# Side-chain choices in a minibinder for a Micromonospora winged helix protein

The target was a winged helix DNA-binding domain-containing protein from Micromonospora. Its binding site was largely helical, with a nonpolar patch beside a group of arginines.

Target sequence: MTHNPNSTIGDTLMQTTLGPEHVELLVAIRQGRVHSDPRYTRPDFEKLPDPPFGLRRAGRRLGPLMAARLVRLAEDADDRDGVRLYQLTERGEEVLAEALRQEAAANADDTTAVIGAGVPAGSAGA

Starting binder sequence: SLYRMKELVERLDDVADAYDGRPSKRDKREINALLDEMEELPELAEAVRRYRRLAMGADPVNRAFALSKSIHTMRQIIEAEEAAQ

In silico complex, binder last:
Amino acid sequence: MTHNPNSTIGDTLMQTTLGPEHVELLVAIRQGRVHSDPRYTRPDFEKLPDPPFGLRRAGRRLGPLMAARLVRLAEDADDRDGVRLYQLTERGEEVLAEALRQEAAANADDTTAVIGAGVPAGSAGA
Amino acid sequence: SLYRMKELVERLDDVADAYDGRPSKRDKREINALLDEMEELPELAEAVRRYRRLAMGADPVNRAFALSKSIHTMRQIIEAEEAAQ
């Protein structure tokens, strides 16, 4: 039903390429936890969601996602330091949703699928 | 040694962190030099060979994903080696 023959880049990425670390980063981006801080030579950071809260570098994981046009940098700077949040593109939302469906399907093959229907994709808006 | 593995993976991660999925010629030379050094280390050699197999014939976007995934795998190998010591 969701077949889209004209979406070449996204389809290829879903088939063989997208790793769990990229899916986790897409979730973080949807939650508003990934930013570019231009004060640094390597400006891309992910805010960790649990104590001890901190930052880890995101550039390695972000680069391919940017190249695939799954993510973009917000137009507006967040403050006077020029920090900008990353956001999912429309295609990025589609790719993330499909990846999460596939994870849910894989977990449903375990005997705990009833409770696992809750997806951690969450309500983080962009 | 563990220190050498960490040093090489950190340098590779730095190169990958600095580009937007499309490495320059200089970046490509540095990546290949680092991969050559890593392949001499028994713990990392299989990950290097797997990356090179995945990257062969890949378009630039898929090659960038393959590099990112390979660095992730190498960090997992280093974590396992640390736990073994």

The 85-residue binder met this site with its first and fourth helices. Helix 1 offered aspartates to target Arg42 and Arg60, while helix 4 lay across target Thr17, His22 and Pro64 and also reached Arg60. All structures and binding outcomes here were predictions, with no experimental measurement behind them. Each design was made from, and compared with, the best one so far, called the incumbent; substitutions always refer to the binder.

## Along the target helix bearing Arg60 and Pro64

The substitution p.Val61Leu was predicted to be deleterious. In helix 4, binder Val61 had rested against target Ala67 and Ala68. Leucine is also nonpolar but reaches farther, and with it no reliable binding arrangement emerged. The shorter valine probably suited the spacing better, and it stayed.

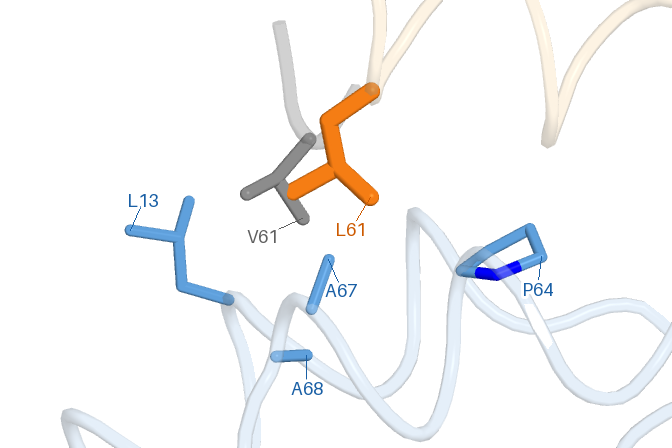
The p.Val61Leu substitution, with the old side chain in gray, the new one in orange, and target Leu13, Pro64, Ala67 and Ala68 in blue. These views use one predicted model apiece and draw its polar contacts as dashes; the description keeps to bonds found in a majority of the models.

With p.Gly21Ser, predicted affinity decreased sharply. Binder Gly21, in a loop, had only grazed target Gly63, yet the serine variant could not be placed with confidence. So faint a contact explains little. Glycine may have allowed a close approach or a backbone turn that serine could not.

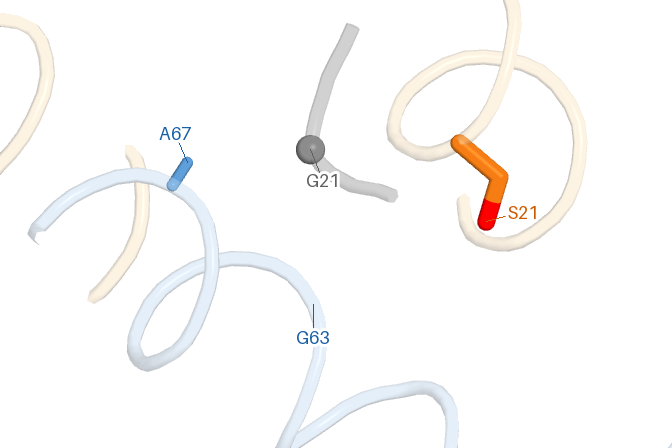
The p.Gly21Ser variant laid onto the incumbent's pose, near target Gly63 and Ala67.

Computed binding went down steeply with p.Ala16Tyr. The methyl group of binder Ala16, in helix 1, had sat against target Arg60, whereas tyrosine gave no dependable complex. A large aromatic ring plausibly lacked room there, and the starting design remained the incumbent.

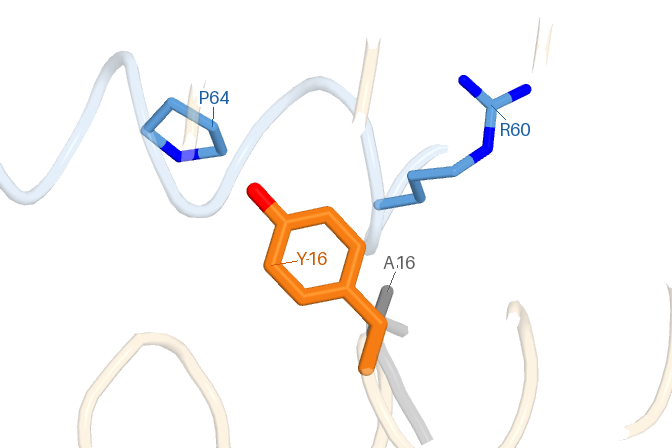
The p.Ala16Tyr variant overlaid on the incumbent's pose, with target Arg60 and Pro64.

## Helix 4 opposite target Glu21 and His22

Together, p.Ala64Thr and p.Ser68His were computed to be highly unfavorable. Binder Ala64 had touched target Pro64, and binder Ser68 had hydrogen-bonded to target His22 and Arg60. With both enlarged, the binder's placement became uncertain. Crowding was a likely cause, though this design could not assign it to either position.

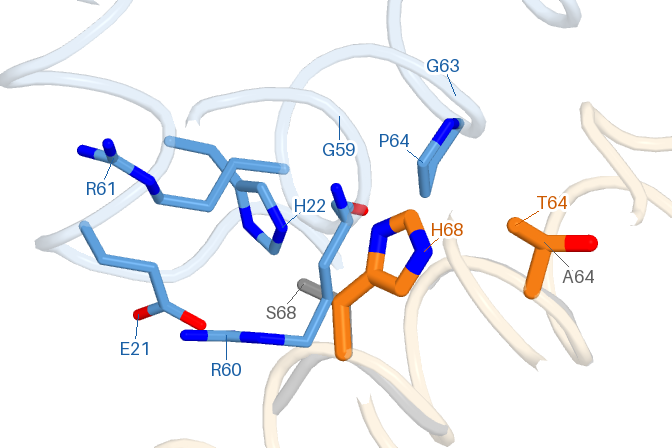
The p.Ala64Thr and p.Ser68His variant laid onto the incumbent's pose, with target residues including His22, Arg60 and Pro64.

The p.Lys69Asn substitution was predicted to be beneficial. Binder Lys69 had hydrogen-bonded to the backbone of target Thr16 and Thr17 while lying along Thr17, Gly19 and His22. Asparagine kept the bond to the Thr17 backbone and formed one to His22; elsewhere, binder Asp17 gained contact with target Arg57. A short amide, able to donate and accept hydrogen bonds, may have matched this polar spot better than a long, flexible cation. This design became the incumbent.

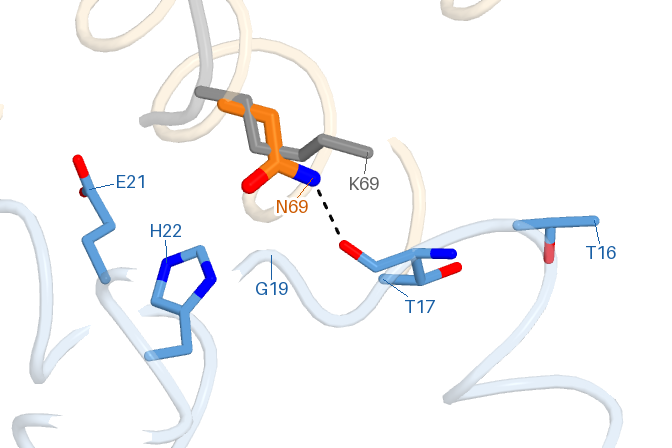
The p.Lys69Asn substitution beside target Thr16, Thr17, Gly19, Glu21 and His22.

Predicted affinity increased with p.His72Asp, which was carried forward. In the incumbent, binder His72 had touched target Glu21 and hydrogen-bonded to it. Aspartate stayed against Glu21, bringing like charges close, but formed a salt bridge with target Arg60. The contact between binder Asp17 and target Arg57 disappeared. The new bridge was a tempting explanation, but any substitution also removes a side chain, and losing histidine could have mattered as much.

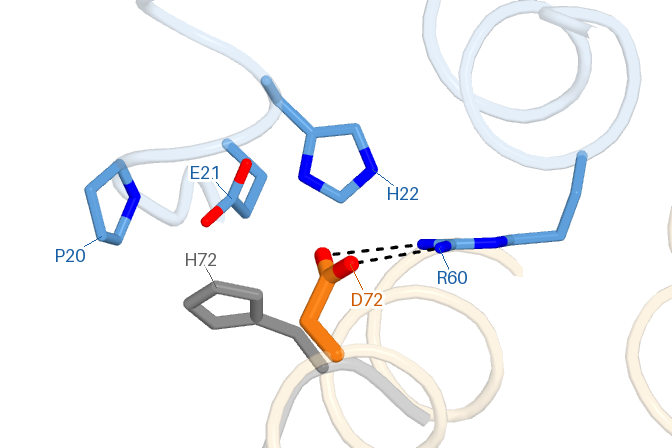
The p.His72Asp substitution with target Pro20, Glu21, His22 and Arg60.

## Helix 1, its adjoining loop and the target's arginines

Combining p.Asp13Leu with p.Asp17Gln was predicted to be strongly deleterious. Binder Asp13 had formed a salt bridge with target Arg60, and binder Asp17 with target Arg42. Without these carboxylates, no convincing bound arrangement was found. This basic part of the target probably needed acidic partners, although the share of each aspartate remained unresolved.

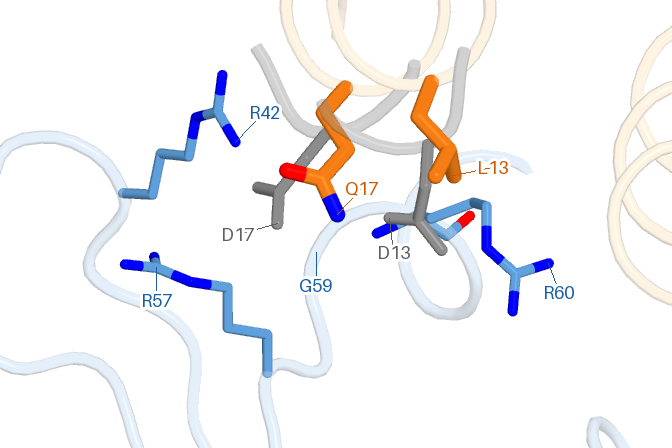
The p.Asp13Leu and p.Asp17Gln substitutions with target Arg42, Arg57, Gly59 and Arg60.

For p.Asp20Gly, computed binding went up. Binder Asp20, in the loop after helix 1, had made no lasting contact with the target, and glycine merely brushed target Gly63. The contacts did not account for the gain; removing aspartate may have eased a local strain or an unhelpful charge. Gly20 joined the incumbent.

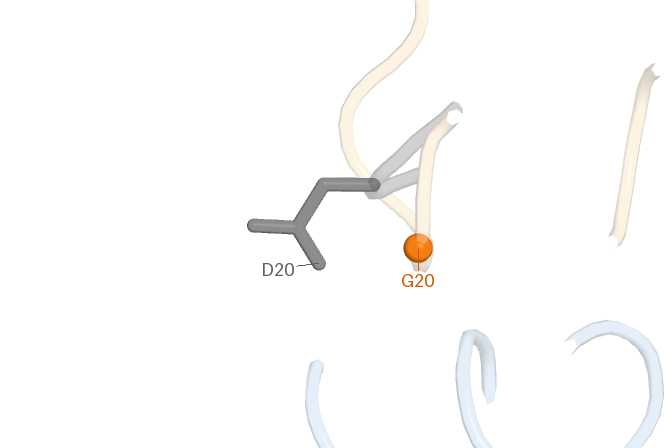
The p.Asp20Gly substitution, with no target residue near enough to be drawn.

The pair p.Ala16Trp and p.Asp17Trp decreased predicted affinity greatly. Binder Ala16 had lain against target Arg60, while binder Asp17 had paired with target Arg42 and hydrogen-bonded to the backbone of Gly59 and Arg60. The double tryptophan variant had no trustworthy placement. Excess bulk would fit the earlier tyrosine result at position 16, but the loss of aspartate could also have contributed.

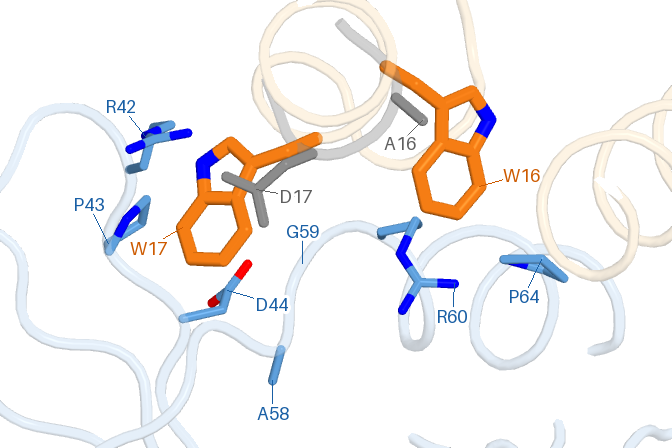
The p.Ala16Trp and p.Asp17Trp substitutions among target residues including Arg42, Asp44, Gly59 and Arg60.

A design carrying p.Tyr19Ala and p.Arg75Glu was computed to be favorable, and both substitutions were kept. Binder position 19, in helix 1, had no persistent target contact before or after. In helix 4, binder Arg75 had held a positive charge near target Arg60, and glutamate turned that into a salt bridge. Meanwhile, binder Asp17 lost its bridge to target Arg42 and its bonds to the target backbone, and came near the like charge of target Asp44. Charge reversal offered a plausible reason for the net gain, but neither substitution was tested alone.

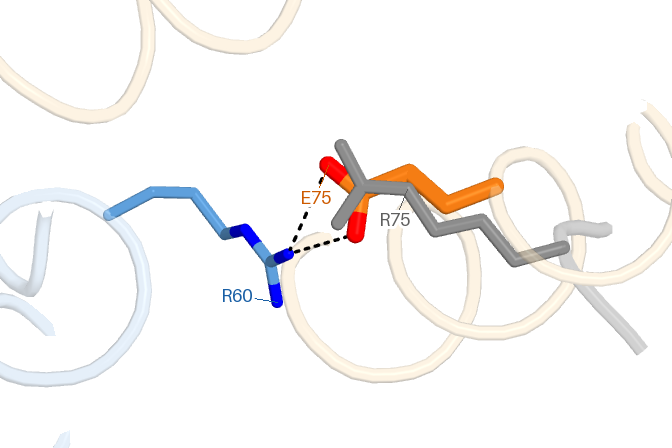
The p.Arg75Glu substitution beside target Arg60.

## The contact face of helix 4

Computed binding fell far with p.Ile71Phe. Both binder side chains leaned on target Arg60, but the surroundings changed. Binder Asp13 lost its packing against Arg60, binder Ser68 its backbone hydrogen bond to that arginine, and binder Phe65 its contact with target Ala68. Binder Asp17 did recover its salt bridge and its bonds to the target backbone. The larger ring seemed to disturb the fit around Arg60, and isoleucine was retained.

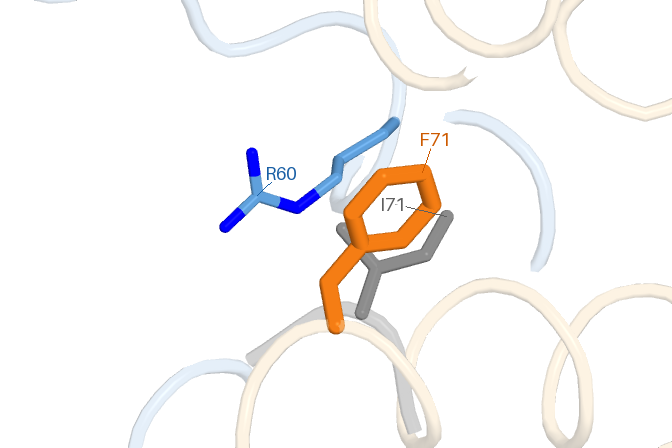
The p.Ile71Phe substitution next to target Arg60.

The charge reversal p.Asp72Lys was predicted to be neutral, leaving the incumbent in place. Lysine still touched target Glu21, but gave up both the salt bridge to target Arg60 and the like-charge encounter with Glu21. These changes may have offset each other. Since opposite charges fared about equally, the earlier gain over histidine evidently did not require that bridge.

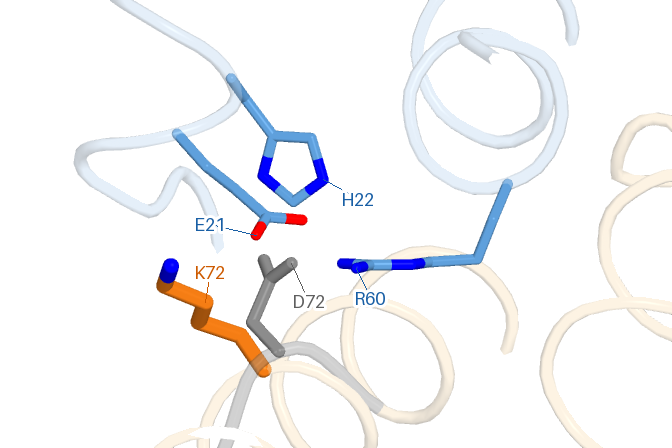
The p.Asp72Lys substitution with target Glu21, His22 and Arg60.

With p.Phe65Trp, predicted affinity decreased markedly. Binder Phe65 had nestled among target Leu13, Thr17, Leu18, His22, Pro64, Leu65 and Ala68. Tryptophan lost touch with Leu13, Thr17 and Ala68, the binder shifted on the target, and binder Ser68 came against target Pro64. The indole was probably too large to sit in this mostly nonpolar patch without moving the helix.

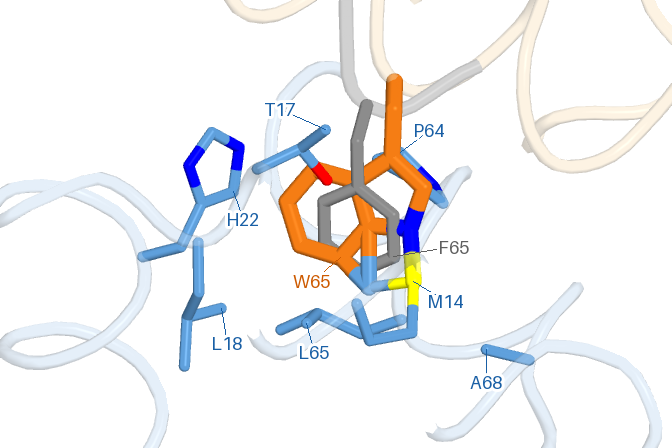
The p.Phe65Trp substitution among target residues including Leu18, His22, Pro64 and Leu65.

## The loop beside target Gly63

Computed binding was essentially unchanged by p.Gly20Ser. Like glycine, serine made only glancing contact with target Gly63. Its tolerance suggested that the earlier gain at binder position 20 owed more to removing aspartate than to glycine's special flexibility. The incumbent kept Gly20.

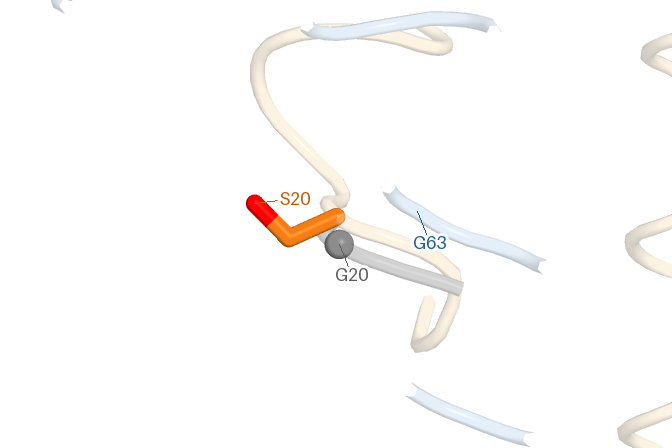
The p.Gly20Ser substitution near target Gly63.

## Helix 4 over target Pro64

The combination of p.Ala64Gln and p.Ser68Leu was computed to be very unfavorable. It replaced the binder's methyl against target Pro64 with a long polar chain, and the hydroxyl bonded to target His22 and Arg60 with a bulky hydrocarbon. No reliable complex resulted. As with the earlier pair at these positions, lack of space was plausible, but the two effects could not be separated.

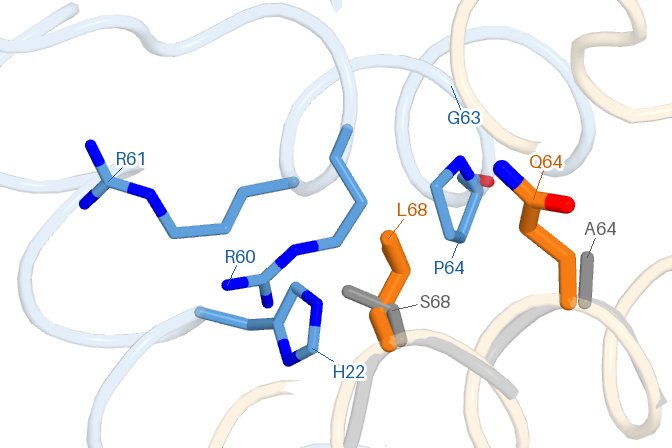
The p.Ala64Gln and p.Ser68Leu variant overlaid on the incumbent's pose, with target residues including His22, Arg60 and Pro64.

On its own, p.Ser68Val sent computed binding sharply down. Valine pressed against target Arg60 and Pro64 but made none of serine's hydrogen bonds. Binder Asp13 and Asp17 gained salt bridges to target Arg42, while binder Asp14 lost its packing there and its bridge to target Arg57. Binder Phe65 also parted from target Ala68. Nonpolar contact apparently could not replace a small, well-placed hydroxyl.

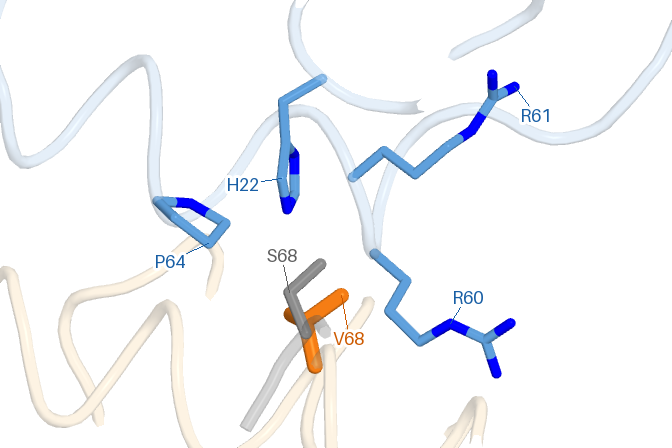
The p.Ser68Val substitution with target His22, Arg60, Arg61 and Pro64.

The single substitution p.Ala64Lys was predicted to be severely deleterious. Binder Ala64 had fitted closely against target Pro64, and with lysine the binder had no well-defined position. A long side chain probably could not be accommodated, and its charge may have added to the cost. This agreed with both paired designs that had enlarged position 64.

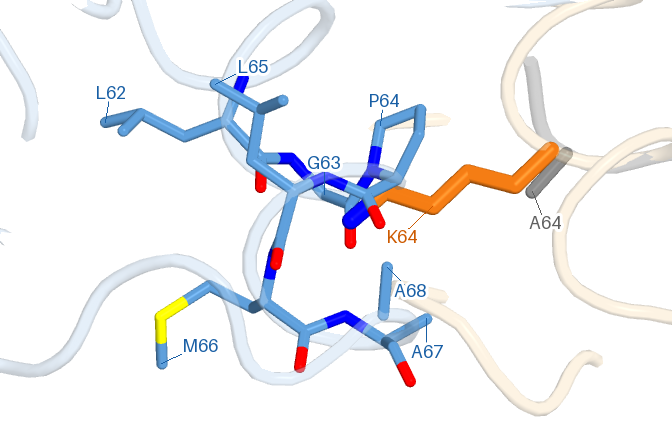
The p.Ala64Lys variant laid onto the incumbent's pose, beside target residues Leu62 through Ala68.

Predicted affinity decreased steeply with p.Ser68Asp. Aspartate preserved the hydrogen bond to target His22 and the bond from its own backbone to target Arg60, formed a salt bridge with Arg60, and pressed on both that arginine and target Pro64. However, binder Asn69 lost its bond to His22, and binder Phe65 lost target Leu13 and Ala68, although binder Val61 gained target Met14. Even with a charge partner, the larger carboxylate seemed to unsettle its neighbors, and serine stayed.

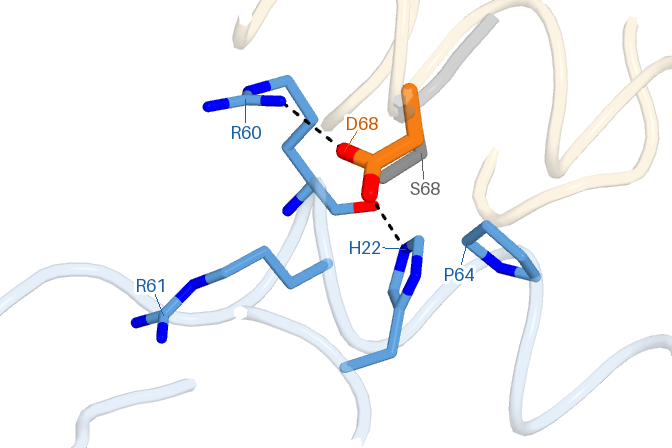
The p.Ser68Asp substitution beside target His22, Arg60, Arg61 and Pro64.

The p.Phe65Leu substitution was predicted to be roughly neutral, so phenylalanine remained. Of the ring's broad set of contacts, leucine kept only target Pro64. Binder Asn69 gained a hydrogen bond to the backbone of target Gly19, and binder Asp14 lost its packing against target Arg42. Because so much contact could be shed here without a clear penalty, tryptophan's result more likely reflected bulk and displacement than missing contacts.

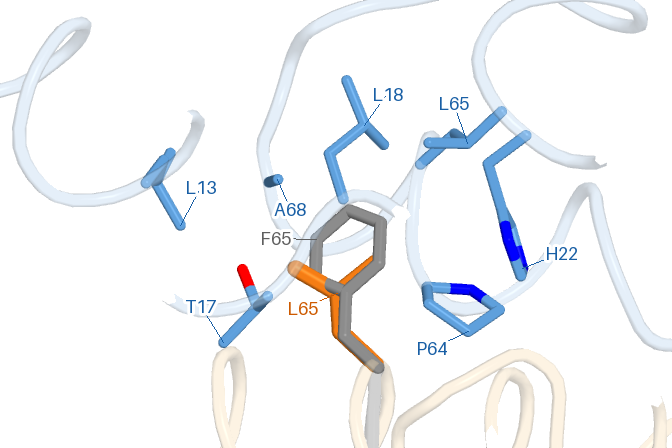
The p.Phe65Leu substitution among target residues including Leu13, Leu18, His22, Pro64 and Ala68.

## The interface as a whole

The best design overall carried p.Tyr19Ala, p.Asp20Gly, p.Lys69Asn, p.His72Asp and p.Arg75Glu. Its predicted binding was far better than that of the start, and its interface was modelled with confidence.

Final binder sequence: SLYRMKELVERLDDVADAAGGRPSKRDKREINALLDEMEELPELAEAVRRYRRLAMGADPVNRAFALSNSIDTMEQIIEAEEAAQ

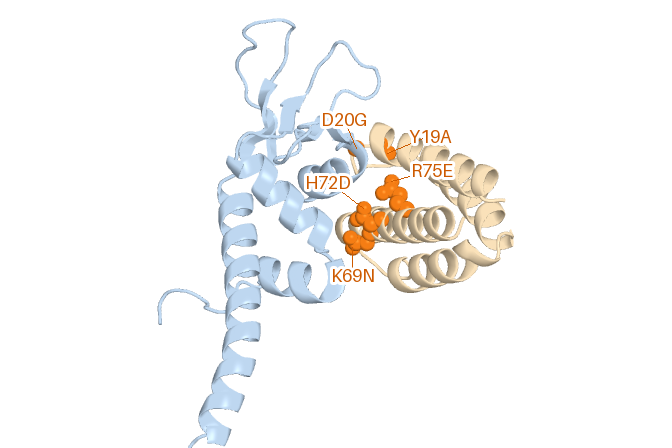
The whole final complex, with the target in pale blue, the binder in pale orange, and side chains that differ from the start as orange spheres.

The predictions favored a binder that surrounded target Arg60 with acidic and modestly sized nonpolar side chains. Binder Asp13, Asp72 and Glu75 supplied salt bridges, and Ala16 and Ile71 supplied packing. Binder Asp14 paired with target Arg42 and Arg57, with binder Asp17 also against Arg42. Position 72, within reach of both an acid and a base on the target, accepted lysine about as well as aspartate.

Along the rest of helix 4, the predictions favored valine at binder position 61, alanine at 64, phenylalanine or leucine at 65, serine at 68 and asparagine at 69. Binder Asn62 hydrogen-bonded to target Thr17 but was never varied. In the binder's loop, they preferred glycine or serine to aspartate at 20, and glycine to serine at 21.

The changes to avoid, by these predictions, were removing the acids at binder positions 13 and 17 together and adding bulk at 16, 21, 61, 64, 65, 68 or 71. Where the two proteins came close, compact side chains with suitable chemistry were favored, even over larger ones that made new contacts.